# Side-chain swaps in a minibinder against a Phyllobacterium acetyltransferase

The target was an acetyltransferase (GNAT) domain-containing protein from Phyllobacterium: MDADITIRRARDISDFEVAREFVSALGAWDTDINSGAGMPFHEVVAAYFGASPQDLMAKFSEDGADFFIAHIGGEAVGCVGCTDEGDGVGEVHKLYVKPQLRGKRVGLALMTTVMNAMREQGATTARLVTATYMNEAIALYRGLGFEECEPFDPVPDRITMFMQCSLVR

The starting design was an 87-residue minibinder: SMDLFEQLEKLKKLISKDNPFLQYHYKKLSEMIKEWAKDPKKYKRQQKREEPIFDLIFKAIEKYNNGKIDNESLIEEIHLIKRLRRR

Modelled complex:
Amino acid sequence: MDADITIRRARDISDFEVAREFVSALGAWDTDINSGAGMPFHEVVAAYFGASPQDLMAKFSEDGADFFIAHIGGEAVGCVGCTDEGDGVGEVHKLYVKPQLRGKRVGLALMTTVMNAMREQGATTARLVTATYMNEAIALYRGLGFEECEPFDPVPDRITMFMQCSLVR
Amino acid sequence: SMDLFEQLEKLKKLISKDNPFLQYHYKKLSEMIKEWAKDPKKYKRQQKREEPIFDLIFKAIEKYNNGKIDNESLIEEIHLIKRLRRR
């Protein structure tokens, strides 16, 4: 496998058109995994995974926020974003890799990039929220030093998982 | 749009005194907003982020108050809102 992974910061609306497609695909995947629950939460899924490119750009252009898109051979293949939560804490959002490229290679590169961006902004802790059924993502996060932590949002259900990692070396 | 304390006031008016889930989440959200208010820059940033979340929560509570969904469904929807906001 000779193709190099290239990761670039998303800057303009055309970058966030690509991001929107990945975020939409992430939402579709969540819906498929939760198919036993039906579609009682379609409004919530649409709100968080159907955001316009302008809304995504606005969110990830805030101070301390970043968004990255991975490419192989000029083709966009995945994404990740982060936000500044204050108090030296950065939060990871929207990690997605195309299914045919799933594995630790692209996801690892994306996570390494976003964690370095948080370090450059002075963050000492990275955190994220996932679900207990996201086994491949959880394995990736644990490999990067993330561990389960106390909830940082009010009382979650049992399938919500909170994880954090020290960014200090 | 509304300031975060105005959103809290609207939430307080919408929730039943007899619903422990909604009362607990109101209490915790109030504590969070008061903490953010200690730093005007953080408060302003969080205000932008929380506006769509309040809208979703208000819609869920209105469905519950109007009898369109039961308490178990309300709890599930609010948990989903909170989980997906951070994905």
């Amino acid at each position: 496998m000779d193709a190099d992974i290239t990761i670039r910061r998303a800057r303009d609306i055309s970058d966030f058109e690509v991001a929107r497609e990945f975020v939409s695909a992430l939402g579709a995947w969540d819906t498929d995994i939760n198919s036993g629950a039906g579609m009682p939460f379609h409004e919530v899924v649409a709100a968080y995974f159907g955001a316009s490119p302008q809304d995504l750009m606005a969110k990830f252009s805030e101070d301390g926020a970043d968004f990255f898109i991975a490419h192989i051979g000029g083709e966009a293949v995945g994404c990740v974003g982060c936000t500044d939560e204050g108090d030296g804490v950065g939060e990871v959002h929207k990690l997605y890799v195309k299914p045919q490229l799933r594995g630790k290679r692209v996801g690892l590169a994306l996570m390494t990039t976003v964690m370095n961006a948080m370090r450059e902004q002075g963050a000492t802790t990275a955190r994220l929220v996932t679900a207990t059924y996201m086994n491949e993502a959880i394995a990736l996060y644990r490999g990067l030093g993330f561990e389960e932590c106390e909830p940082f949002d009010p009382v979650p259900d049992r399938i919500t998982m909170f994880m954090q990692c020290s960014l200090v070396r | 749009s509304m300031d975060l304390f105005e959103q809290l006031e609207k939430l307080k008016k919408l929730i039943s005194k007899d619903n422990p889930f909604l009362q607990y989440h109101y209490k915790k959200l109030s504590e969070m907003i008061k903490e953010w208010a200690k730093d005007p820059k953080k408060y302003k940033r969080q205000q932008k982020r929380e506006e769509p979340i309040f809208d979703l929560i208000f819609k869920a509570i209105e469905k519950y108050n109007n009898g369109k969904i039961d308490n178990e469904s309300l709890i599930e929807e609010i948990h989903l809102i909170k989980r997906l906001r951070r994905r």

The site included a largely nonpolar patch (target Phe41, Val44, Val45, Tyr48 and Phe49), a loop running from target Phe152 to Ile159, and an acidic edge around target Glu62, Glu85 and Asp87. Binder helix 4 lay between the patch and the loop, helix 2 met the loop, and helix 3 reached the acidic edge.

All structures and outcomes were computed, with binding judged from predicted complexes rather than measured. Each candidate was made from the best design so far, the incumbent, and compared with it.

## 1. Leucine 80 to glutamine

With this swap in helix 4, predicted affinity was lower. Binder Leu80 had rested against target Phe41 and Val44, and the glutamine variant could not be placed reliably. A polar amide probably suited that greasy surface poorly. Leucine stayed.

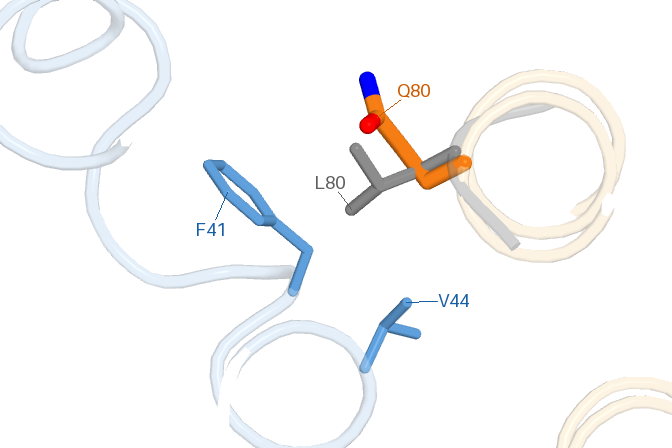
Leucine 80 (gray) to glutamine (orange), laid onto the earlier pose, with target Phe41 and Val44 in blue. The close-ups each come from a single predicted structure, whose polar contacts are dashed; the discussion ignores those that don't recur across predictions.

## 2. Arginine 83 to histidine

Carrying histidine here, the modelled complex appeared less stable than the incumbent. Binder Arg83, on helix 4, had formed a salt bridge with target Asp157, touched Ile159 and hydrogen-bonded to Thr160. The variant gave no trustworthy pose, plausibly because histidine is shorter and mostly uncharged. Arginine was retained.

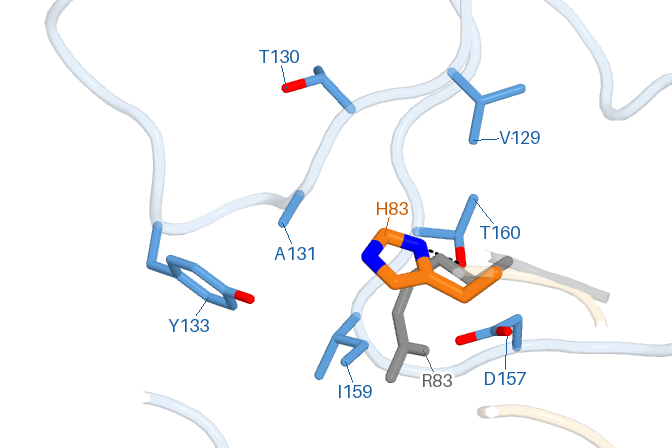
Arginine 83 to histidine, with target residues including Asp157, Ile159 and Thr160.

## 3. Histidine 25 to isoleucine

The expected effect on affinity was detrimental. Binder His25, on helix 2, had leaned on target Val155, and the variant's placement was uncertain. Isoleucine would ordinarily suit a valine neighbor, so the contacts did not explain the loss. The swap was dropped.

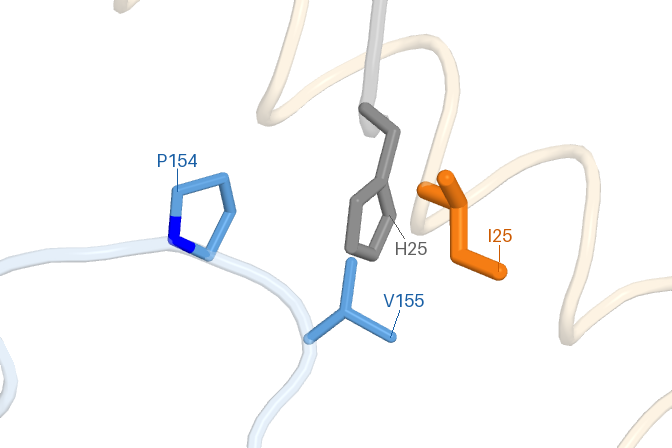
Histidine 25 to isoleucine, with target Pro154 and Val155.

## 4. Leucine 80 to alanine

Alanine appeared to impair predicted binding. No dependable pose emerged, and a methyl group was probably too small to cover target Phe41 and Val44 as leucine had. Together with glutamine, this suggested a need for both bulk and nonpolar character. The starting design remained the incumbent.

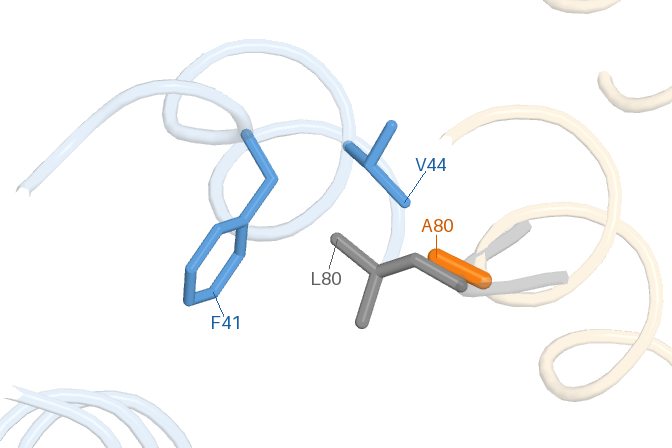
Leucine 80 to alanine, laid onto the earlier pose, with target Phe41 and Val44.

## 5. Arginine 85 to serine

The computed effect on binding was favorable. Binder Arg85, near the end of helix 4, had paired with target Asp153, whereas serine sat against target Tyr48.

Elsewhere, binder Gln46 gained a hydrogen bond to target Glu85 and binder Leu80 reached target Met39, while salt bridges from binder Arg49 to target Glu62 and binder Lys63 to target Glu43 disappeared. The smaller side chain may have let the binder settle differently. This candidate became the incumbent.

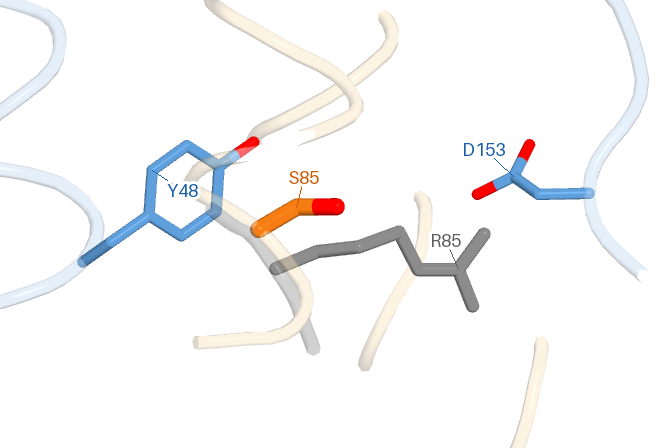
Arginine 85 to serine, with target Tyr48 and Asp153.

## 6. Leucine 84 to methionine

Once methionine was in the sequence, predicted affinity was essentially unchanged. In the incumbent, Leu84 on helix 4 touched target Asp30, Phe41, Val44 and Phe49, of which methionine kept only Phe49. Another nonpolar side chain of similar size seemed tolerable despite the narrower contact. The swap was not kept.

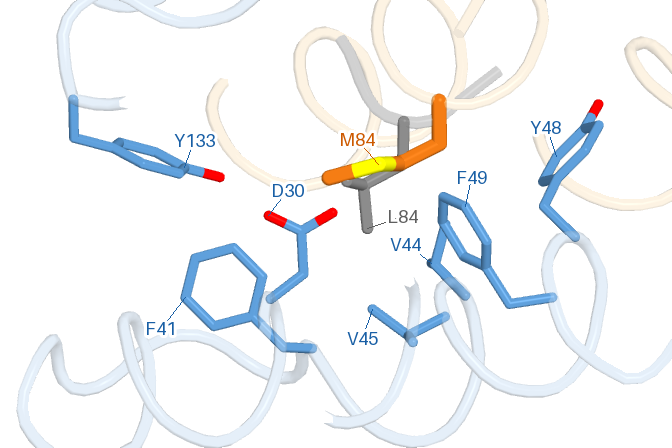
Leucine 84 to methionine, with target residues including Asp30, Phe41, Val44 and Phe49.

## 7. Lysine 59 to tyrosine

With tyrosine at this helix 3 position, the modelled complex appeared about as stable as the incumbent. Binder Lys59 had formed a salt bridge with target Glu43, while tyrosine found no lasting partner. That bridge probably contributed little, as is common for exposed charge pairs. The incumbent stood.

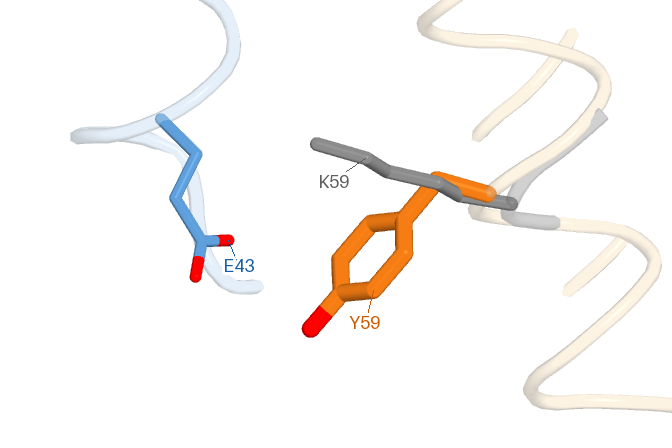
Lysine 59 to tyrosine, with target Glu43.

## 8. Histidine 25 to tyrosine

No clear effect on affinity was expected from this swap. Tyrosine met target Val155 as histidine had, so one ring apparently substituted for another. Binder Tyr24 also reached that valine and binder Arg45 paired with target Glu62, without net benefit. Histidine stayed.

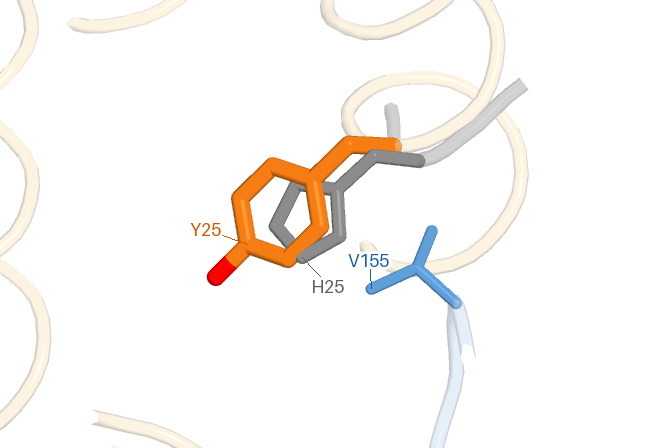
Histidine 25 to tyrosine, with target Val155.

## 9. Serine 73 to alanine

Alanine appeared to have no real effect on predicted binding. Neither side chain made persistent contact with the target from this part of helix 4, which probably explained the indifference. Contacts came and went elsewhere, and the swap was set aside.

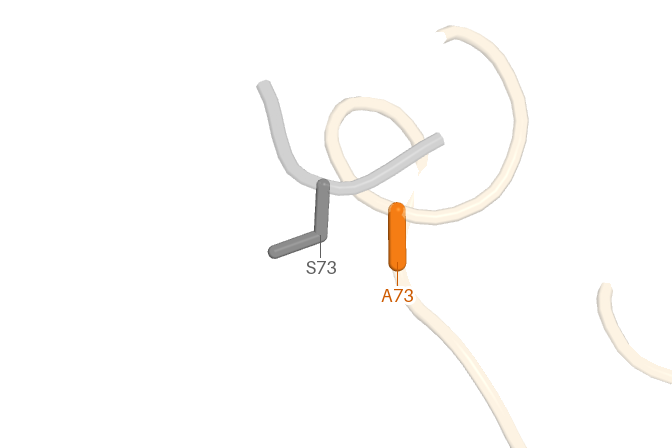
Serine 73 to alanine, with no target residue near enough to draw.

## 10. Histidine 25 to leucine

The computed effect on binding was neutral. Leucine preserved the contact with target Val155, so a ring seemed unnecessary. Isoleucine may have fared worse because its branching near the backbone suits helices less well, although it was tested before binder Ser85 was present. The incumbent was unchanged.

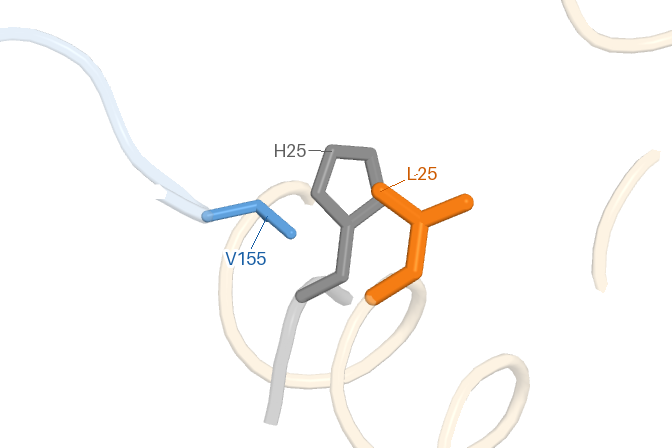
Histidine 25 to leucine, with target Val155.

## 11. Arginine 87 to isoleucine

With isoleucine at the binder's C-terminus, predicted affinity was higher. Binder Arg87 had formed a salt bridge with target Asp30 and touched Phe49. Isoleucine gave up the bridge and nestled among target Phe49, Thr130 and Met134, while its backbone kept and added to the hydrogen bonding with target Lys94.

This mostly nonpolar recess seemed to prefer a compact hydrocarbon to a long charged chain. The swap joined Ser85 in the incumbent.

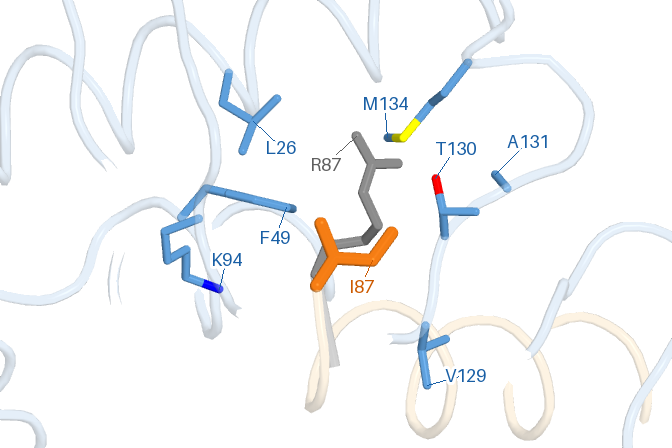
Arginine 87 to isoleucine, with target residues including Phe49, Lys94, Thr130 and Met134.

## 12. Leucine 80 to methionine

Carrying methionine, the predicted complex appeared roughly as stable as the incumbent. The new side chain kept target Phe41 and exchanged Val44 for Met39. Unlike glutamine and alanine, which were tested in the starting design, it offered nonpolar bulk, the likely requirement here. Leucine was retained.

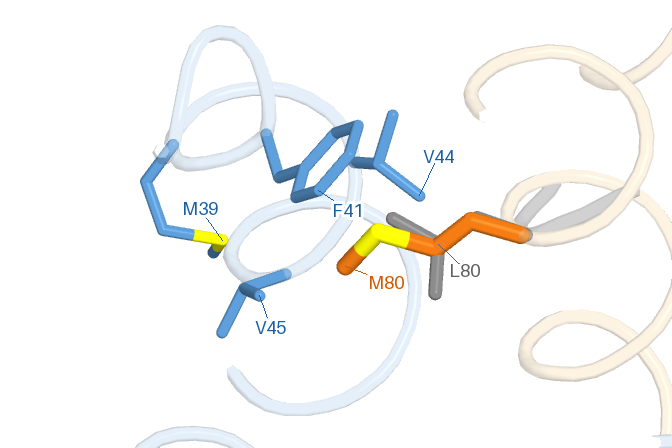
Leucine 80 to methionine, with target Met39, Phe41, Val44 and Val45.

## 13. Arginine 49 to threonine

The expected effect on affinity was detrimental. From helix 3, binder Arg49 had formed a salt bridge with target Glu85 and a hydrogen bond to the backbone of target Asp84. Threonine held neither, presumably lacking the length and charge to engage the acidic edge. Arginine stayed.

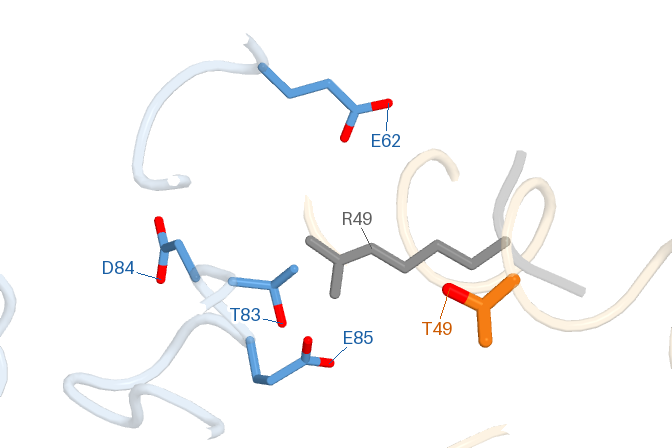
Arginine 49 to threonine, with target Glu62, Thr83, Asp84 and Glu85.

## 14. Lysine 82 to tyrosine

Tyrosine appeared to improve predicted binding greatly. Binder Lys82, on helix 4, had paired with target Asp153, whereas tyrosine lay along target Asp153, Pro154 and Val155. On binder helix 2, Tyr24 gained contact with target Val155, and His25 and Leu29 with target Pro154.

Aromatic rings fit well against proline, and this one may have helped both helices close around the loop. This candidate became the incumbent.

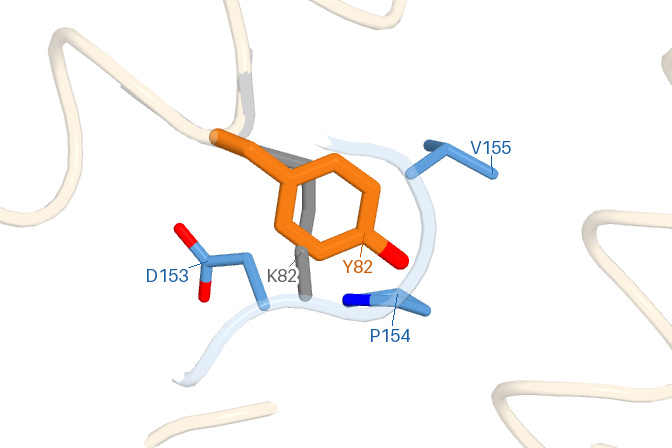
Lysine 82 to tyrosine, with target Asp153, Pro154 and Val155.

## 15. Lysine 48 to leucine

The modelled effect on binding was neutral. Binder Lys48, on helix 3, had formed a salt bridge with target Glu62, and leucine made no sustained contact. That charge pair seemed dispensable, but the swap brought no advantage and was not carried forward.

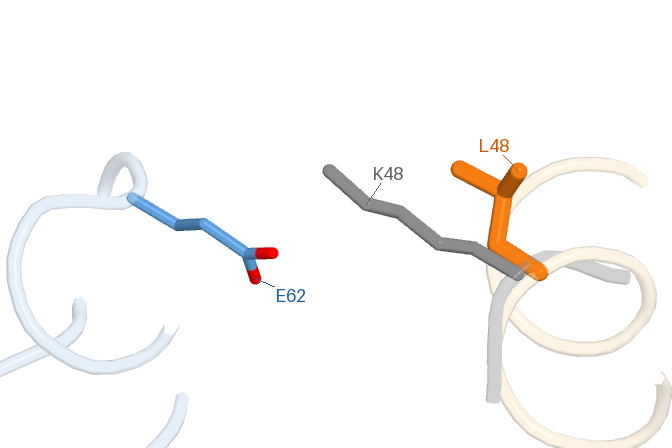
Lysine 48 to leucine, with target Glu62.

## The resulting design and the target's preferences

The best design combined arginine 85 to serine, arginine 87 to isoleucine and lysine 82 to tyrosine. It ranked far above the start in predicted binding, and its interface was modelled with confidence.

Its sequence was: SMDLFEQLEKLKKLISKDNPFLQYHYKKLSEMIKEWAKDPKKYKRQQKREEPIFDLIFKAIEKYNNGKIDNESLIEEIHLIYRLSRI

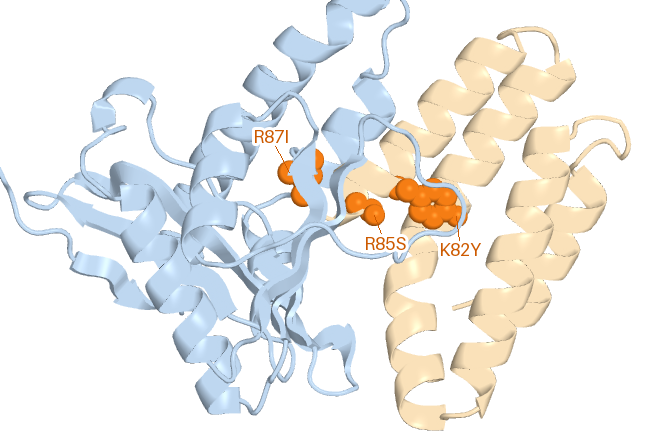
The whole final complex, with the target pale blue, the binder pale orange, and binder Tyr82, Ser85 and Ile87 as orange spheres.

The predictions favored an interface carried by the end of binder helix 4. They called for a bulky nonpolar side chain at position 80 against target Phe41, tyrosine at 82 along the target's Pro154 loop, leucine or methionine at 84, a small serine at 85, and isoleucine at 87 beside target Phe49 and Met134. On helix 2, position 25 accepted histidine, tyrosine or leucine.

Long, positive side chains were favored at binder positions 83 and 49, facing target Asp157 and Glu85 respectively. Binder Arg86 bridged target Glu91 and Asp153 but was never varied.

The predictions argued against glutamine or alanine at binder position 80, isoleucine at 25, and shorter, uncharged replacements for Arg49 or Arg83. They also argued against preserving every salt bridge: those from binder positions 48 and 59 seemed expendable, and those from 82, 85 and 87 were better traded for close-fitting uncharged side chains.